# Mutating a nanobody against a Vibrio enzyme that generates urea and glyoxylate

The target, the Vibrio enzyme: MKTLELEPLTKSGFEPFGEVIETEESDFFFINSESGQRFHGLGEVSVEDDTNPLISIVRAKGVSSSIKIDLLEKHPIGSQAFFPLNGERFIVVVAEGGDEIDESTIKAFVSNGKQGVNYRQNAWHYLLFAWNKDTDFLTVDRAGEDNCIVRHLSEEFIIQL

The starting nanobody, numbered sequentially rather than by an antibody scheme: QVQLVESGGGVVQAGGSLRLSCAASGSGYRIYSMAWYRQAPGNVRRLVAAINLGTGSTNYEDSVRGRFTISRDNAENTVSLQMNSLKPEDTAIYYCNVVASRGGSYTAFQSWGQGTQVTVSS

Backbone model:
């Protein structure tokens, strides 16, 4: 059993897996006679077929005990974005790999409360969970079925919360 | 919510065989993965075997490879673990694991069975 240490969620650290949705250190331009700032293109929604992306809210119960990371999933047909609506921190677990997971690359990131993620198509990640407090996540992902592949990990990983 | 019914555990002599079964039920869910894990006393729960229900691909712990076979039964969302050439070190509580989502949603969750005891005596 291996303990995954939490790393700060950063654009550079998360780059193999997708985008970090945040305004800090992100480019913007002014709109509406400088009464607004648009932080443009923080993530790109992909859909490989003719379905539409959906905007949803996932209400997740908070978890405050240790979490075993037994498996990862990926979405081969589209991207998946999550943004917490209430300023809550959350944890994402990711790994590199193609058809198989490269378990030597598994990482856990913790957000700072002002961040979301957009998982790139085919990025290996753990199932969504909320840290400590119940959290509503704005979610953007593909409508339709058959967009989930699961692989069980051969080593055992744990996050101490 | 997905309901899991496990069966097939029991006591068997070393060298014997058992077949575990796990049926997942629940209207409106899509099942992506089913797996068996085991936990021996004083140890952590470890993967034994898994099957991806979409692709049919399987994965096994090294110590059971060639002895155990996970397969999808004729009944939808039912998997079996055929355990041959059982050894005392296979003694554990065996748990069924399911990864599912509601409808066409990507937001998946796990469900676990209550566990079934397998005891291999010498």

All structures and binding effects here are computed, not measured.

## CDR2 beside the target's H152

Round 1 makes N59H in the binder's CDR2, where the asparagine only grazes target H152. Binding-wise, the variant is predicted to be essentially unchanged. H59 makes no lasting contact, which suggests a peripheral position, and the starting design stays the running best.

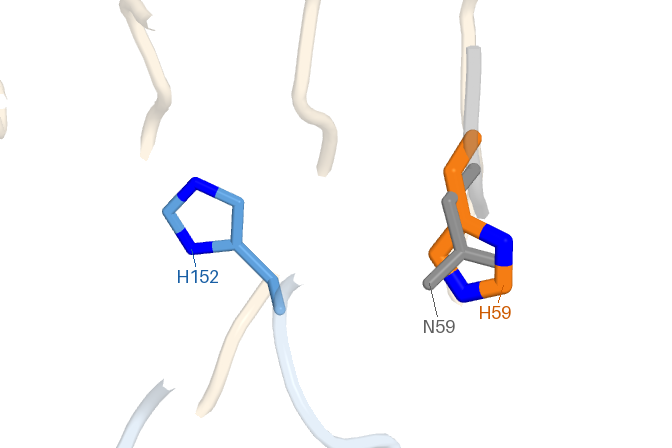
N59H near target H152, with the old side chain gray, the new one orange and target residues blue. In every panel, a dashed line is a polar contact in that particular model; the text goes by what most predictions agree on, which may be fewer bonds.

## CDR3 and the neighboring loops

Round 2 combines R30W, Y32E, N97S and Y106G. In CDR1, R30 forms a salt bridge with target D146 and Y32 rests on C148. In CDR3, N97 brushes target L71 and H152, while Y106 lies against H75, R142 and N147. This form is predicted to grip less tightly, and no reliable bound structure emerges. Losing two aromatic contacts and a salt bridge could explain that, but no single mutation can be blamed.

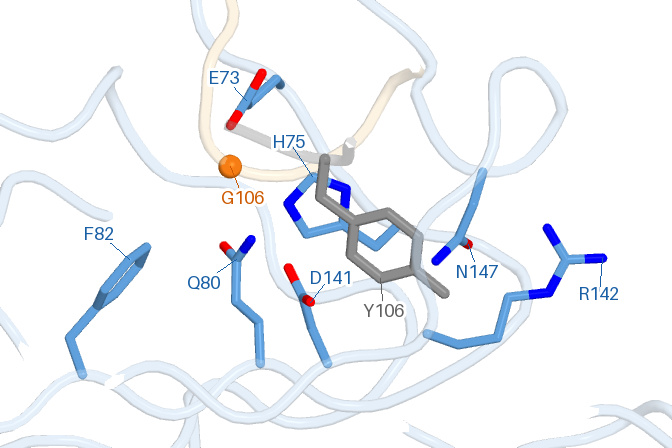
Y106G among target H75, Q80, R142 and N147.

Round 3 tries A35L, A50T, V99L and Y106E. Both alanines sit against target H152, V99 against L71 and V150, and Y106 against H75, R142 and N147. After these mutations, the predicted affinity is lower, with no dependable placement. Larger side chains may crowd H152, or the glutamate may be repelled by the target's nearby D141 and E145.

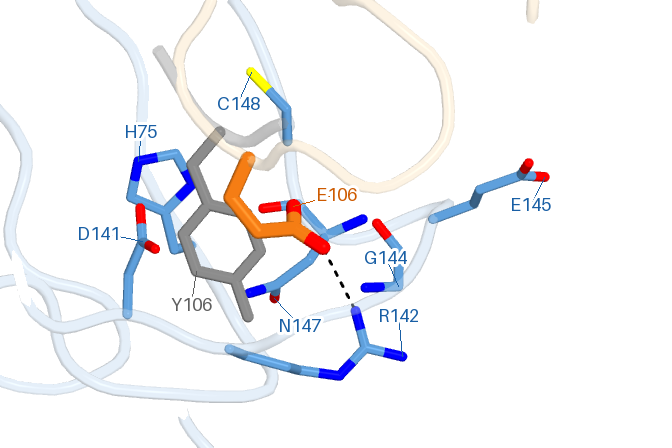
Y106E with target H75, D141, R142 and E145.

Round 4 makes Y106H alone, replacing the tyrosine that meets target H75, R142 and N147. Binding-wise, the variant is predicted to be greatly improved, and it becomes the running best. H106 gives up the H75 contact but still leans on R142 and N147. It also hydrogen bonds to the target backbone at R142 and G144, and through its own backbone to Q80. The smaller ring, with nitrogens that can donate or accept hydrogen bonds, probably fits this polar loop more closely.

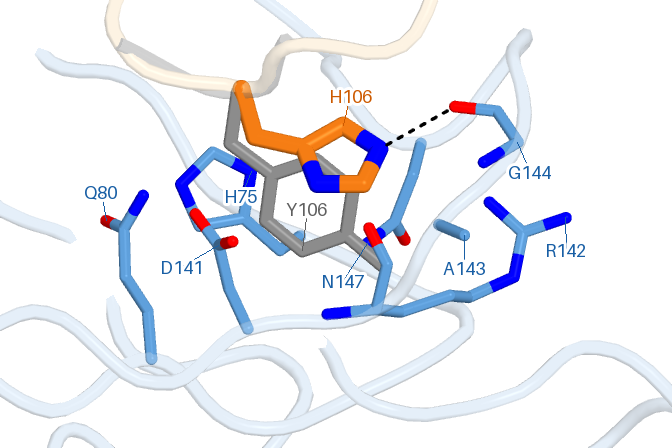
Y106H beside target Q80, R142, G144 and N147.

Round 5 adds A50L, V99L and G104N. A50 contacts target H152, V99 now contacts V150, and G104 skims the loop from R142 to E145. This form is predicted to grip far less tightly, and its position becomes uncertain. All three mutations add bulk, so crowding is plausible, though its source is unresolved.

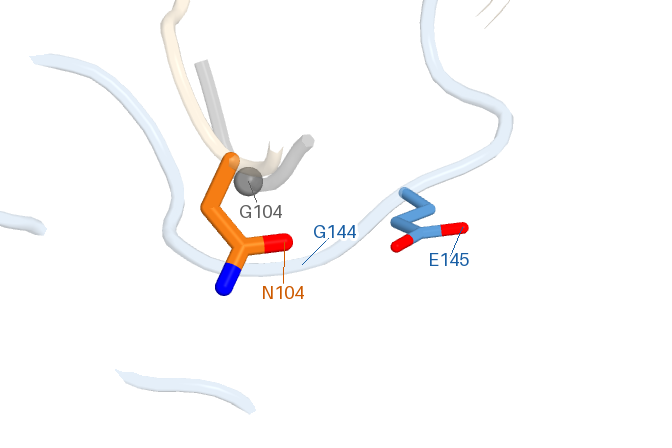
G104N, overlaid on the earlier pose, near target G144 and E145.

## Along the target's V150 strand

Round 6 makes N52V in CDR2, where N52 lightly touches target I149, V150 and R151. After N52V, the predicted affinity is far lower, with no convincing complex. Such faint contacts hardly explain the loss. Valine branches close to the backbone and has no side-chain hydrogen bonding, either of which might disturb CDR2.

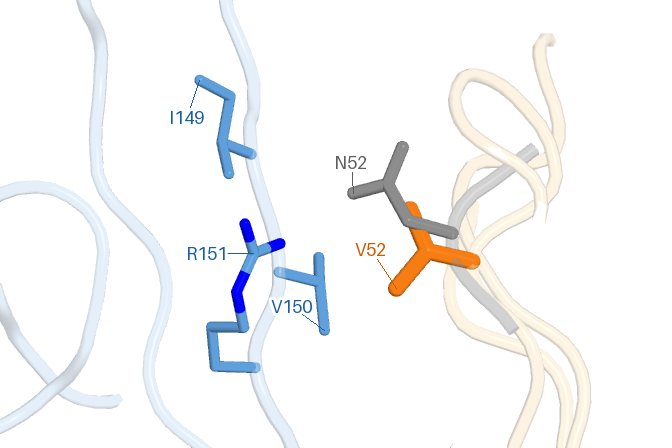
N52V alongside target I149, V150 and R151.

Round 7 combines Y32M, V99R and A108I. Y32 rests on target C148, V99 on V150, and A108 just reaches E73 and L127. Binding-wise, the variant is predicted to be severely impaired, and it finds no settled position. A long, charged arginine on a hydrophobic patch is one suspect, but the other mutations may contribute.

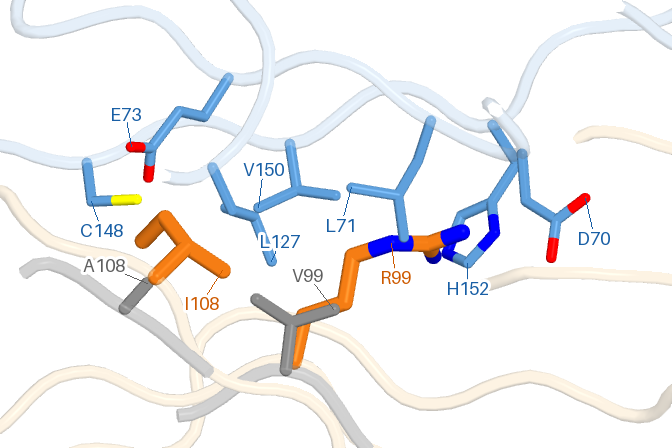
A108I and V99R, overlaid on the earlier pose, near target L71, E73, L127 and V150.

## The target's V58 and D146

Round 8 makes T107K in CDR3, where the threonine nestles against target V58. The T107K form is predicted to grip far less tightly and cannot be placed reliably. The site probably has little room for a long, charged side chain, even with the target's acidic D141 nearby.

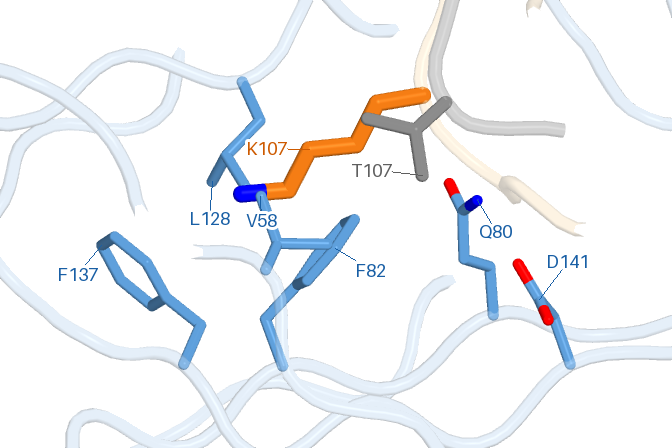
T107K, overlaid on the earlier pose, near target V58, Q80, F82 and D141.

Round 9 makes R30K, replacing the arginine paired with target D146. After R30K, the predicted affinity is about the same, so the running best stands. Lysine keeps the salt bridge, suggesting that either cation can serve. Elsewhere, binder R45 comes close to the like-charged target K68.

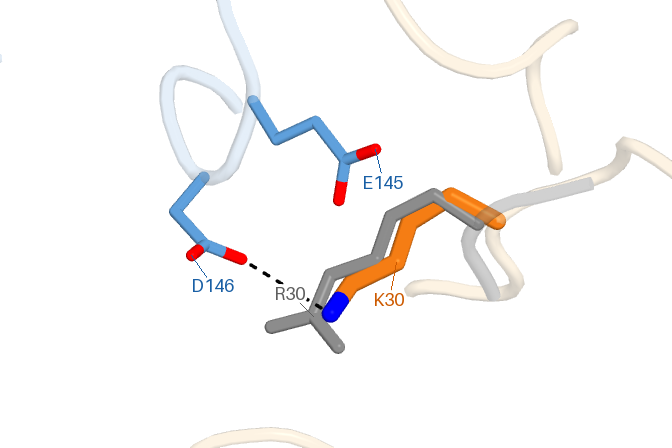
R30K facing target E145 and D146.

## Around the target's H152 and the CDR3 tip

Round 10 tries S33G, V99M, G104A and F109W. S33 touches target V150 and hydrogen bonds to H152, and V99 also meets V150. G104 skims the target's R142 to E145 loop, and F109 grazes L127. Binding-wise, the variant is predicted to be much worse, with no trustworthy binding mode. Glycine removes the serine's hydrogen-bonding group, but the added bulk elsewhere could matter too.

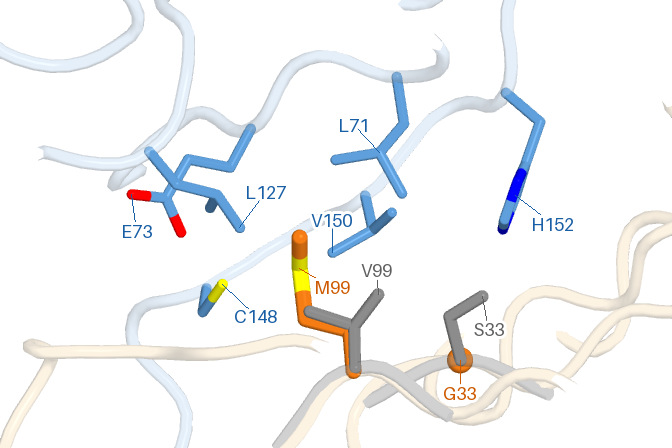
V99M and S33G, overlaid on the earlier pose, near target L71, V150 and H152.

Round 11 combines S33G, G103E, G104N and T107L. S33 engages target V150 and H152, G103 brushes E145, G104 skims the same loop, and T107 meets V58. This form is predicted to grip far less tightly, and its placement is unclear. Besides losing the serine, it puts an acid near target E145 and removes two glycines that may help CDR3 turn.

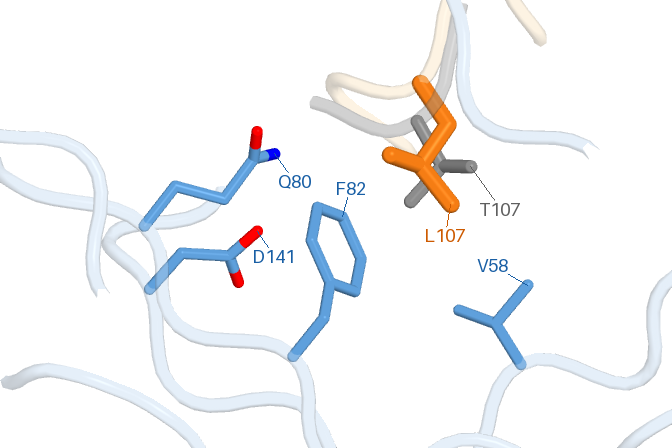
T107L among target V58, Q80, F82 and D141.

Round 12 makes N59W, returning to the asparagine at the fringe of target H152. After N59W, the predicted affinity is far lower, and no credible complex forms. The contacts offer no explanation. Since histidine is tolerated here, tryptophan may simply be too large.

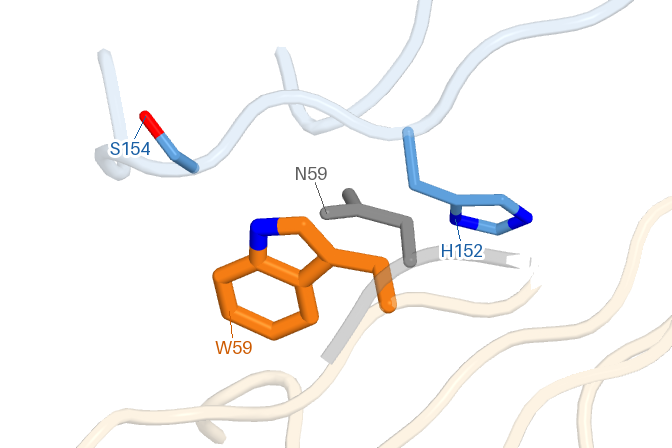
N59W near target H152 and S154.

Round 13 makes S33A alone, at the serine that touches target V150 and hydrogen bonds to H152. Binding-wise, the variant is predicted to be badly impaired, with no well-defined pose. Only a hydroxyl is removed, so its hydrogen bond probably matters. That could also help explain both results with S33G.

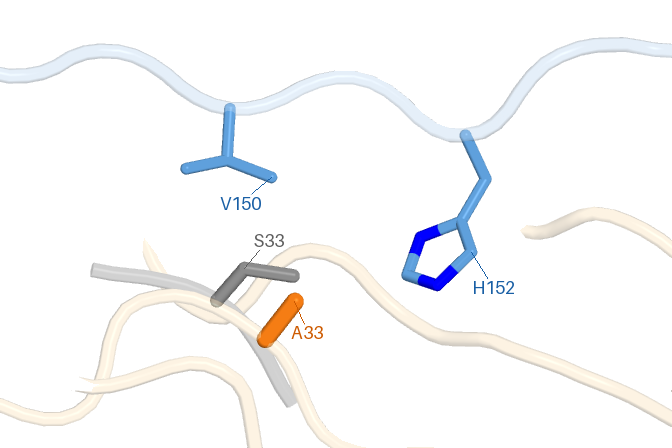
S33A beside target V150 and H152.

## The target's E73 and its G144 to H152 stretch

Round 14 combines N52Y, G104N and A108S. All three original residues make only light contact: N52 with target I149 to R151, G104 with R142 to E145, and A108 with E73 and L127. This form is predicted to grip more tightly and becomes the running best.

Y52 lies along target V150, R151 and H152 and hydrogen bonds to the H152 backbone. N104 settles against G144 and E145, and S108 hydrogen bonds to E73. Binder Y32 gains contact with V150 as S33 loses it, and R45 again nears target K68. Firmer contacts at all three positions probably explain the gain, though the credit cannot be divided. G104N evidently need not be the culprit in rounds 5 and 11.

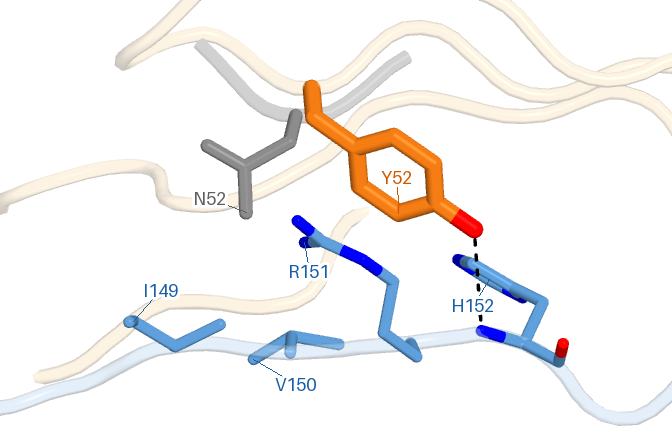
N52Y along target V150, R151 and H152.

Round 15 adds R30N, Y32F, N97S and F109E. R30 now forms salt bridges with target E145 and D146, Y32 covers C148 and V150, N97 brushes H152, and F109 grazes L127. After these mutations, the predicted affinity is higher, and all four carry into the running best.

F32 spans target D146, C148 and V150, and S33 regains V150. N30 only brushes D146, S97 has no lasting contact, and E109 still grazes L127. The binder's V44 and R46 lose touch with target E156. Better CDR1 packing may be responsible, but no mutation is isolated. The R30 salt bridges appear dispensable in this combination.

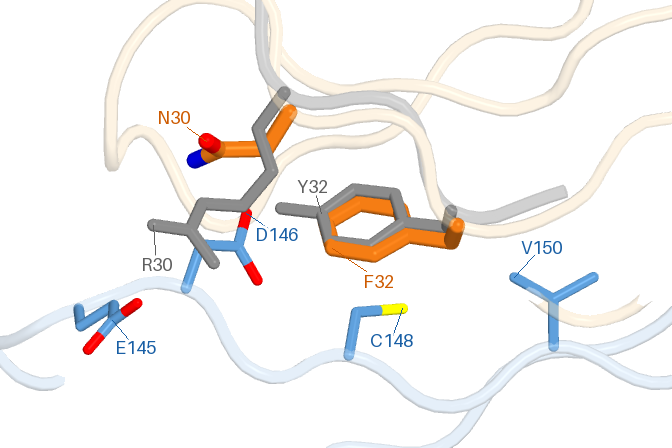
Y32F and R30N near target E145, D146, C148 and V150.

Round 16 makes V99Y, where valine sits against target L71 and V150. Binding-wise, the variant is predicted to be impaired. Y99 keeps those contacts, reaches L127 and hydrogen bonds to E73. Binder Y37, R46 and Y52 also gain polar contacts with target D70, E156 and H152, respectively. However, F32 and S33 both lose V150, and S33 loses its hydrogen bond to H152. The large ring seems to displace CDR1, costing more than the new contacts repay.

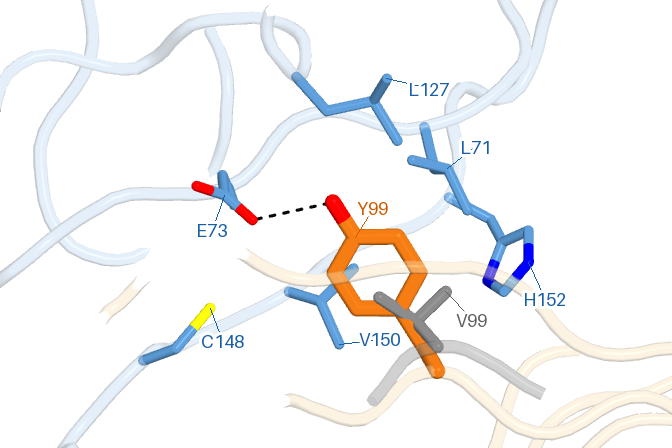
V99Y among target L71, E73, L127 and V150.

Round 17 tries F32Y, Y52T, S105G and T107S. F32 covers target D146, C148 and V150, while Y52 lines V150 to H152. S105 brushes target D141 and D146, and T107 brushes V58, Q80 and D146. This form is predicted to grip far less tightly, with no secure placement. Y52T is a plausible contributor, since it removes the ring and branches like the valine of round 6, but it is not tested alone.

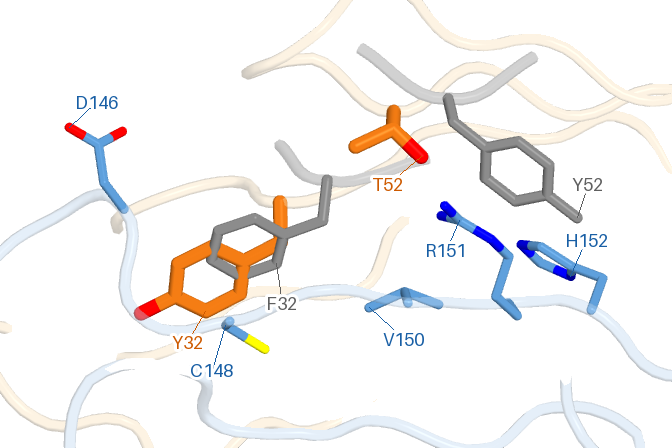
F32Y and Y52T along target D146, C148, V150 and H152.

## What the target wants from a binder

The best design comes from round 15 and is predicted to bind far better than the start, with a confidently modelled interface. It carries R30N, Y32F, N52Y, N97S, G104N, Y106H, A108S and F109E.

Its sequence: QVQLVESGGGVVQAGGSLRLSCAASGSGYNIFSMAWYRQAPGNVRRLVAAIYLGTGSTNYEDSVRGRFTISRDNAENTVSLQMNSLKPEDTAIYYCSVVASRGNSHTSEQSWGQGTQVTVSS

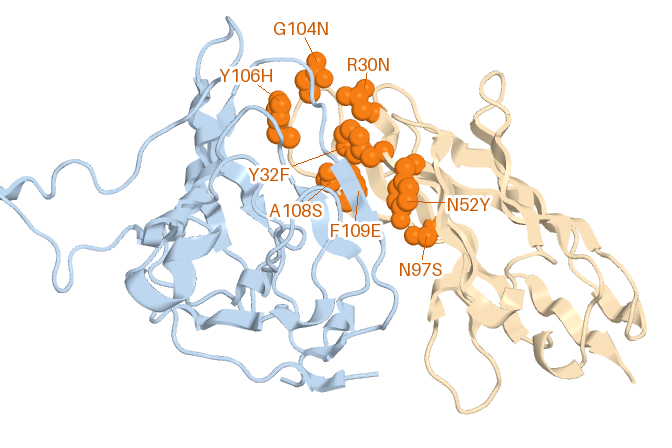
The final complex, with the target pale blue, the binder pale orange and the mutated side chains as orange spheres.

Along the target's C148 to H152 stretch, the predictions favor aromatic residues at binder positions 32 and 52, a serine hydroxyl at 33, and a compact valine at 99 against L71 and V150. Framework residues Y37 and L47, together with A50 in CDR2, surround target H152, and Y37 also hydrogen bonds to D70.

At the target's D141 to D146 loop, they favor modestly sized hydrogen-bonding side chains. Histidine at binder position 106 is the only gain traced to a single mutation. S101 and N104 support it with hydrogen bonds to target D146, while S108 engages E73.

The predictions argue against removing the binder's S33 hydroxyl, enlarging position 99, or placing valine at 52, tryptophan at 59 or lysine at 107. Enlarging A35 or A50 is also suspect, though only tried in combinations. Extra contacts appear to help only if the fit around target V150 and H152 survives.